Scientist: The target is a hemerythrin-like domain-containing protein from Micromonosporaceae, possibly just one domain of it.

Target sequence: MNAVTAITADHRVLEALFGRLQKGEGEPAEVLAEIKARLLAHSVAEEEHVYPLLVREEPGEKPAVHHGVAEHREAEEKLAAAEKALGTNGFDRACQDLVDAVSHHVREEEDGILRALAEATPAALLDAAGDAFEQRRATELAGHGYTA

Starting minibinder: SEAERAEARADFLIALYFVGFDDEDDLGLLEYIVDRLSARIAEIEAQLAELDDGEGSDAERAELERLLAQLKRRRRRFRRFRDELARRIARARQ

A model of the two together, with the target as the first chain:
């Protein structure tokens, strides 16, 4: 599976979990813990296997790559704020801030980084990076007790 | 095994990618990757210590030990790339 397809599919999984959080489906602490694990696994796999590939294949995209890493850091800050707000009046706002930050990152990445990656990268290399992304993500998720 | 071959391919790809890294922002990304790996390694080490103090299963311990070894190897690789890039940047400034 090429990296664009793999990353895009995982974005839909994250969006579904955000929907559960916003609808109050399930235990908020458990839904948030799964979002944390899946967001971390997604981010580390991109940073280790996908963003470096784009830097190599299309150096003009370095600013977009480093902006994407900064957005990963912002999402982590919003996640930590939501964790701290659990059980308080501020929880719904903190969750909305998290969802807004990640949703912005997802759309920007799909419209920018992923399009550039698909255009610049030979198909075989894009497939190899997709396999590496999936393996790294699956390893991280298993370490948290989740299936890929 | 297929898992070992997949890991070897991923390791080769990582080495290939870092040919394109050449500046302070790229160095910052390598440092960030190393920091994330270090934090995860510390979490797993703490989990292993709790299993040693309690009644954890042998299978659970073995799985965490395998993961720990994988992450330590990966951190060692990224540390090498970080150090190499830092040296290249320093030389380019001379």
């Amino acid at each position: 599976m090429n990296a664009v397809t793999a990353i895009t599919a995982d974005h839909r999984v994250l969006e579904a979990l955000f929907g559960r959080l916003q609808k109050g489906e399930g235990e908020p602490a458990e839904v948030l813990a799964e979002i944390k694990a899946r967001l971390l696994a997604h981010s580390v796999a991109e940073e280790e296997h996908v963003y470096p590939l784009l830097v190599r294949e299309e150096p003009g995209e370095k600013p977009a790559v480093h902006h994407g890493v900064a957005e990963h850091r912002e999402a982590e800050e919003k996640l930590a704020a939501a964790e701290k707000a659990l059980g308080t009046n501020g929880f719904d706002r903190a969750c909305q801030d998290l969802v807004d930050a990640v949703s912005h990152h997802v759309r920007e990445e799909e419209d920018g980084i992923l399009r550039a990656l698909a255009e610049a990268t030979p198909a075989a290399l894009l497939d190899a990076a997709g396999d590496a992304f999936e393996q790294r993500r699956a390893t991280e998720l298993a370490g948290h007790g989740y299936t890929a | 095994s297929e898992a070992e071959r997949a890991e070897a391919r991923a390791d080769f790809l990582i080495a290939l990618y870092f040919v394109g890294f050449d500046d302070e922002d790229d160095l910052g990304l390598l440092e960030y990757i190393v920091d994330r790996l270090s934090a995860r390694i510390a979490e797993i080490e703490a989990q292993l210590a709790e299993l040693d103090d309690g009644e954890g299963s042998d299978a659970e311990r073995a799985e965490l030990e395998r993961l720990l070894a994988q992450l330590k190897r990966r951190r060692r690789r990224f540390r090498r790339f970080r150090d190499e890039l830092a040296r290249r940047i320093a030389r380019a400034r001379q």

What is the site like?

Colleague: It is helical, with acidic Glu47, Glu48, Glu76 and Glu140, basic Lys62, and a nonpolar patch around Pro52. Every structure and outcome here is a computed prediction, not a measurement.

Scientist: I'll name binder residues first and their target partners second. What about Glu7 to Thr with Asp26 to Trp? Glu7 grazes Gln135, while Asp26 salt-bridges Lys62 and hydrogen-bonds to His66.

Colleague: That is expected to hurt badly. No reliable pose emerges. Losing the charge pair is a plausible cause, though neither replacement is tested alone.

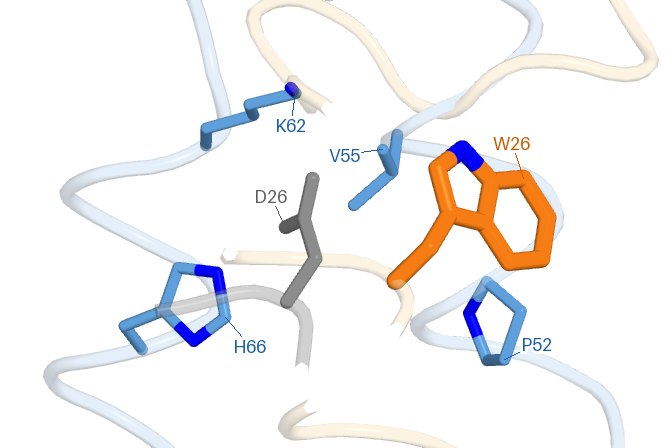
Asp26 to Trp, overlaid on the earlier pose near target Lys62 and His66, with the old side chain gray, the new orange and target residues blue. Here and below, any dashes link polar atoms that lie close in one sampled model; the text follows the consensus of the predictions, so the two can differ.

Scientist: Leu29 to Phe with Leu37 to Glu? Leu29 lies against Glu47, His66 and Val69; Leu37 brushes Glu48 and Arg136.

Colleague: Little change is expected. Phe29 keeps those partners and adds Tyr51 and Val65, so a ring seems to fit. Glu37 makes no lasting contact.

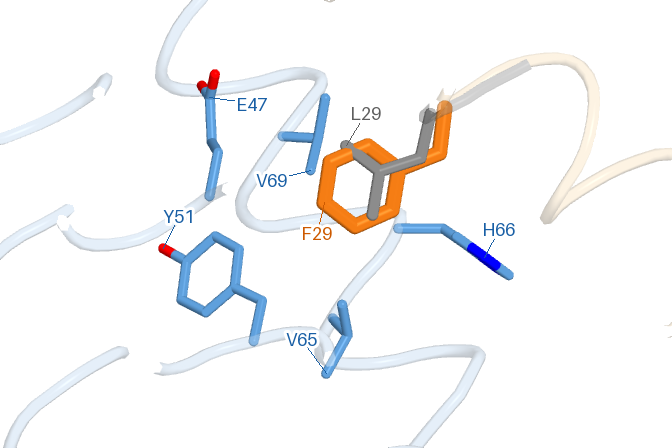
Leu29 to Phe, among target Glu47, Tyr51, Val65, His66 and Val69.

Scientist: Tyr17 to Thr? The tyrosine rests on His49, Pro52 and Leu53 and hydrogen-bonds to His49's backbone.

Colleague: It is expected to hurt severely, leaving the placement uncertain. This design may depend on contacts that the shorter threonine cannot reach.

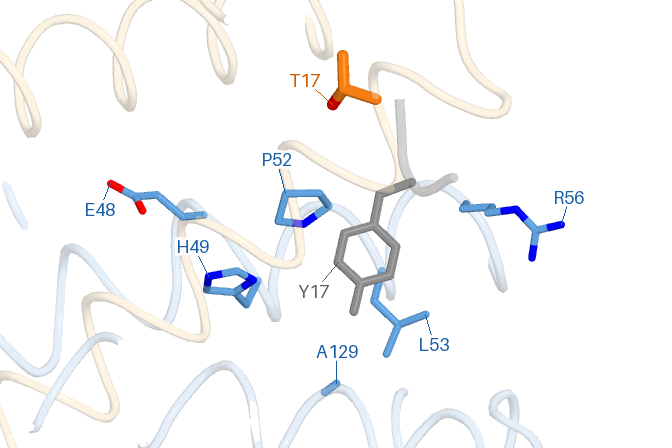
Tyr17 to Thr, overlaid on the earlier pose near target His49, Pro52 and Leu53.

Scientist: Suppose we change that Tyr17 to Gln, and Leu13, which touches Ala128, to Glu?

Colleague: The pair is expected to hurt greatly, again without a dependable pose. Both reduce nonpolar surface, but their effects cannot be separated.

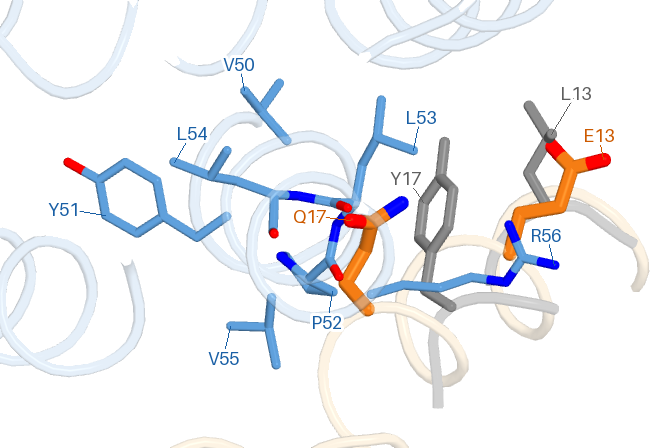
Tyr17 to Gln and Leu13 to Glu, overlaid on the earlier pose near target Pro52, Leu53 and Arg56.

Scientist: Ala6 to Arg and Gln70 to Tyr? They only skim Gln135 and Thr139, respectively.

Colleague: These are expected to help, and both enter the working design. Arg6 stays peripheral, while Tyr70 settles against Arg136 and Thr139. Its broad ring may cover that surface better, although the credit belongs to the pair.

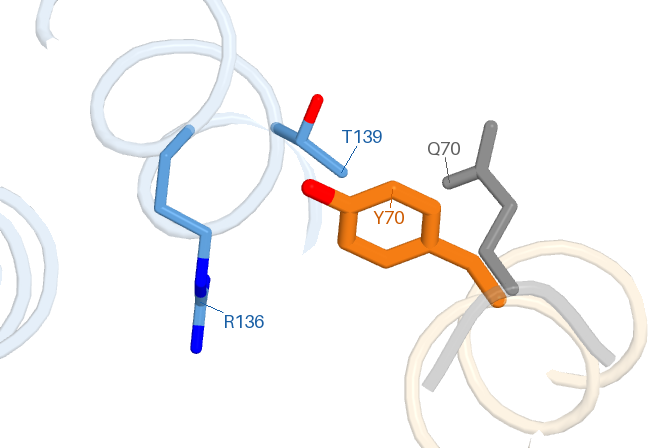
Gln70 to Tyr, beside target Arg136 and Thr139.

Scientist: Leu16 to Phe and Glu63 to Asp? Leu16 now just grazes Arg56, and Glu63 grazes Ala142.

Colleague: They should make little difference. Phe16 leans on Arg56 and hydrogen-bonds to it through the binder backbone, which needs no particular side chain. Asp63 has no stable partner.

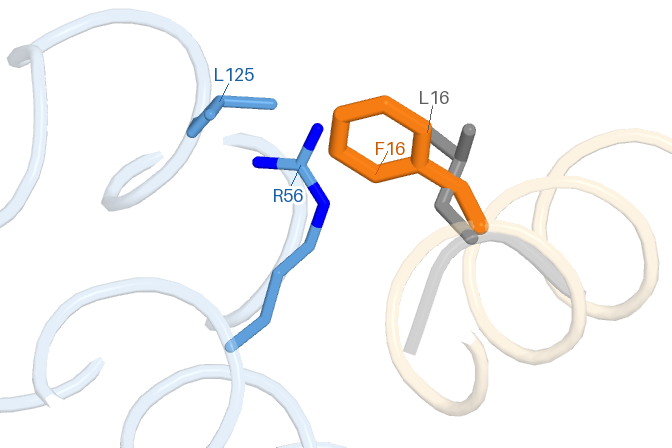
Leu16 to Phe, near target Arg56 and Leu125.

Scientist: How about Leu13 to Phe, Leu16 to Ile and Asp25 to Ala? Their partners are Ala128, Arg56 (lightly) and His66.

Colleague: The expected effect is neutral. Each keeps its partner, with Ile16 making that backbone hydrogen bond. Alanine still touches His66, so position 25 apparently can do without a charge.

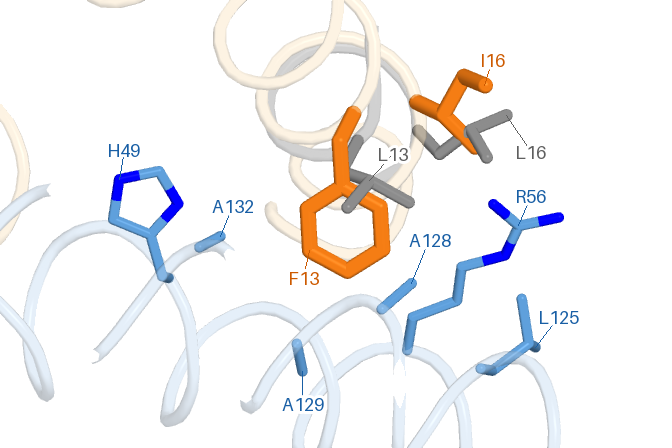
Leu13 to Phe and Leu16 to Ile, near target Arg56 and Ala128.

Scientist: Phe21 to Glu? This loop residue covers Pro52 and Val55.

Colleague: That alone is expected to hurt a great deal. Glu21 finds no steady partner, the binder shifts, and its Asp22 loses the salt bridge to target Lys62. A carboxylate probably cannot substitute for a ring on this nonpolar patch.

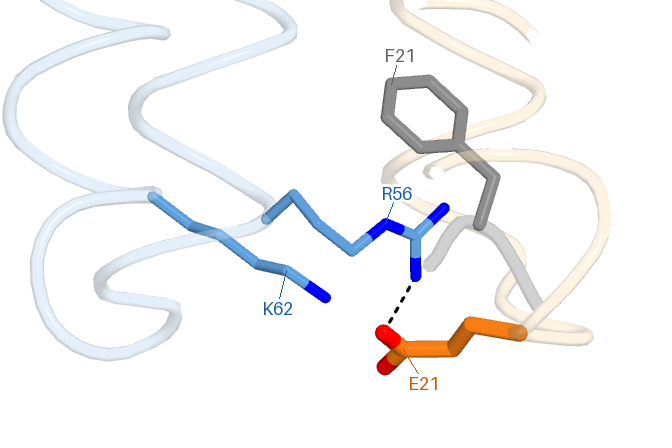
Phe21 to Glu, with the old binder overlaid on the new pose near target Arg56 and Lys62.

Scientist: Arg9 to Lys, Ile14 to His and Tyr32 to Arg? Arg9 salt-bridges Asp131, Ile14 touches His49, and Tyr32 lies along Glu47, Val69 and Arg73.

Colleague: Together they are expected to help, so the working design takes all three. Lys9 trades its bridge for contact with Ala128. His14 hydrogen-bonds to His49 and Glu48's backbone. Arg32 bridges Glu47 and Glu76, despite the like charge of nearby target Arg73. Better polar pairing could explain the gain, but no single replacement is isolated.

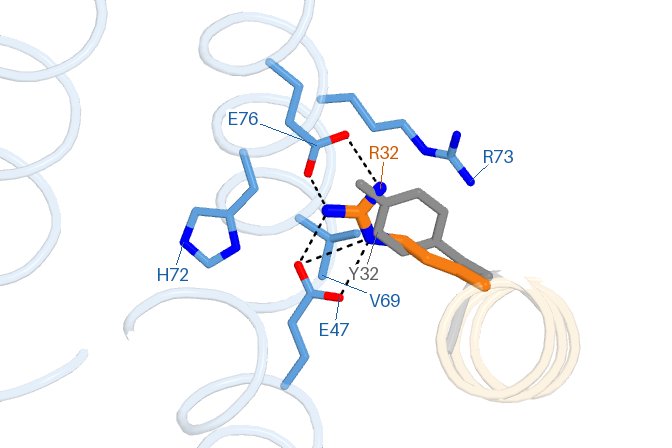
Tyr32 to Arg, among target Glu47, Val69, Arg73 and Glu76.

Scientist: Phe18, which sits on Pro52, to Met?

Colleague: No real change is expected. Methionine also reaches Pro52, suggesting that aromaticity is optional here.

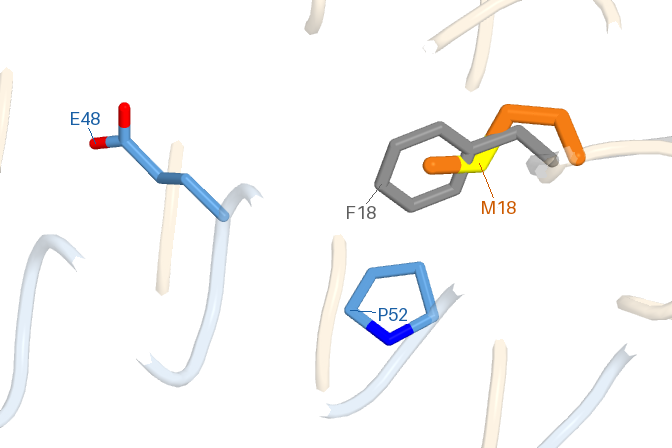
Phe18 to Met, near target Glu48 and Pro52.

Scientist: Then Phe18 to Leu, Tyr70 to Trp and Phe78 to Asp? They contact Pro52, the Arg136 and Thr139 pair, and Glu48, respectively.

Colleague: The prediction stays about level. Trp70 keeps both partners, while Leu18 and Asp78 lose theirs. Those contacts may be dispensable, or offset by gains such as binder Arg6 bridging target Asp131.

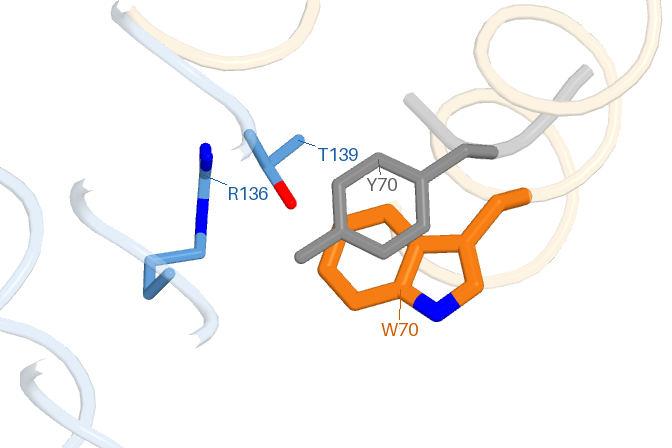
Tyr70 to Trp, beside target Arg136 and Thr139.

Scientist: Arg40 to Met with Phe78 to Ser? Arg40 salt-bridges Glu140 and hydrogen-bonds to His144 and Gly143's backbone; Phe78 touches Glu48.

Colleague: That is expected neither to help nor to hurt. Ser78 loses contact, but Met40 lies against all three of arginine's partners. A long side chain may suffice there without the charge.

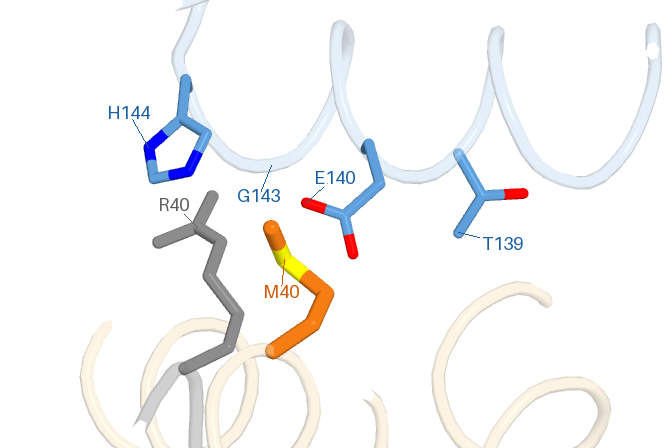
Arg40 to Met, near target Glu140, Gly143 and His144.

Scientist: Asp22 to Trp, Arg74 to Leu and Phe78 to Arg? Asp22 bridges Lys62. Arg74 bridges Glu48, hydrogen-bonds to His49 and touches Arg136. Phe78 rests on Glu48.

Colleague: This is expected to hurt substantially. The pose moves, Trp22 has no lasting partner, Leu74 only leans on His49, and Arg78 scarcely reaches the target. Removing two salt bridges may be responsible, though the blame cannot be divided.

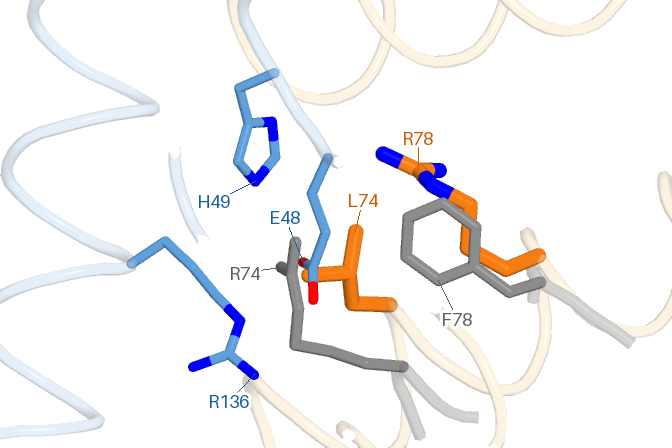
Arg74 to Leu and Phe78 to Arg, near target Glu48, His49 and Arg136.

Scientist: Leu13 to Met, Tyr17 to Arg and Phe21 to Tyr? Leu13 touches Ala128, Tyr17 now contacts Pro52 and Leu53, and Phe21 covers Pro52 and Val55.

Colleague: Expect much the same result. Tyr21 preserves the ring and both contacts. Met13 and Arg17 make no steady contact, so this design seems less reliant on Tyr17 than the starting one.

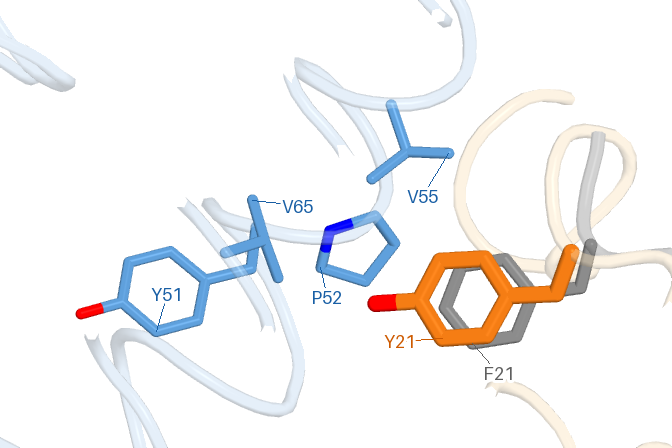
Phe21 to Tyr, beside target Pro52 and Val55.

Scientist: Asp26 to Tyr, Leu29 to Asn and Arg32 to His? Asp26 holds Lys62 and His66, Leu29 meets Glu47, His66 and Val69, and Arg32 bridges Glu47 and Glu76.

Colleague: These are expected to hurt heavily, and no trustworthy pose remains. Charge pairing and nonpolar packing are probably disrupted together. Both designs with an aromatic at 26 fare badly, but each carries other replacements.

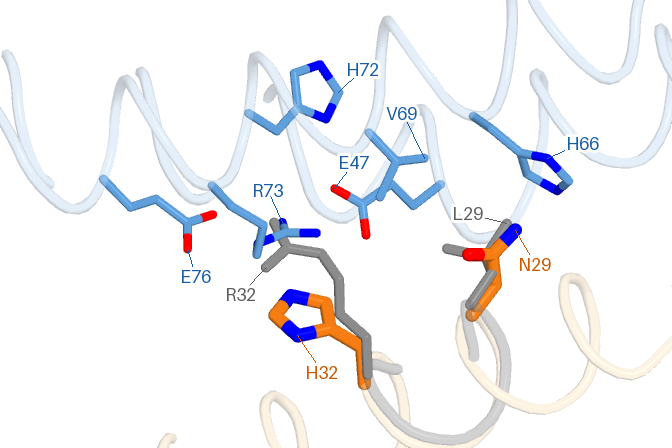
Arg32 to His and Leu29 to Asn, near target Glu47, His66, Val69 and Glu76.

Scientist: And Tyr17 to Thr in the current working design, where the tyrosine contacts Pro52 and Leu53?

Colleague: Here it is expected to help, and it is kept. Thr17 only brushes Pro52, Leu53 and Arg56, while binder Val19 gains contact with target Arg56. The contacts don't fully explain the reversal. Perhaps binder His14, now bonding to target Glu48 and His49, makes the tyrosine unnecessary.

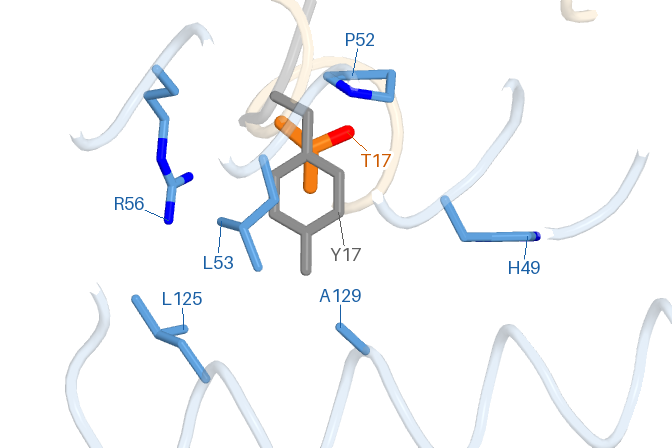
Tyr17 to Thr, near target Pro52, Leu53 and Arg56.

Scientist: Which design is best overall?

Colleague: That one, predicted to be far better than the start, with a confidently modelled interface. It carries Ala6 to Arg, Arg9 to Lys, Ile14 to His, Tyr17 to Thr, Tyr32 to Arg and Gln70 to Tyr.

Final sequence: SEAERREAKADFLHALTFVGFDDEDDLGLLERIVDRLSARIAEIEAQLAELDDGEGSDAERAELERLLAYLKRRRRRFRRFRDELARRIARARQ

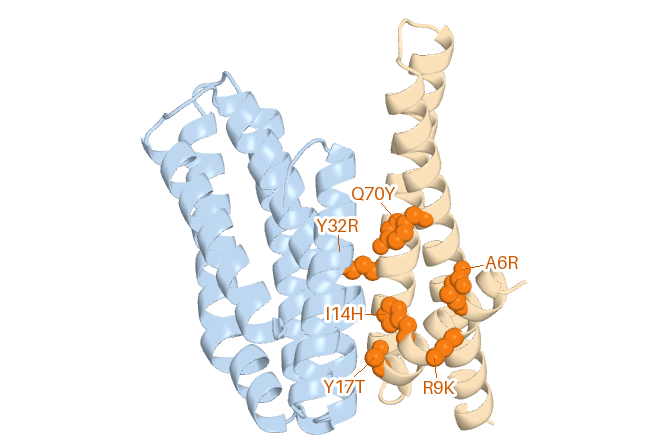
The final complex, with the target pale blue, the binder pale orange and side chains that differ from the start as orange spheres.

Scientist: So what does this target want from a binder?

Colleague: The predictions favor a ring at binder position 21 over target Pro52 and Val55, and leucine or phenylalanine at 29 against His66 and Val69. They favor binder aspartates at 22 and 26 facing Lys62, and arginines at 32, 36 and 74 facing Glu47, Glu76 and Glu48. Binder His14 and an aromatic at 70 also feature in the improved designs. Most of this evidence comes from combined replacements, and position 36 is never varied.

Binder positions 16, 18, 25, 40 and 78 look tolerant, while the preferred residue at 17 depends on the rest of the design. The predictions argue against an acid at 21 and against trading the salt bridges at 22, 26 and 74 for bulky uncharged side chains.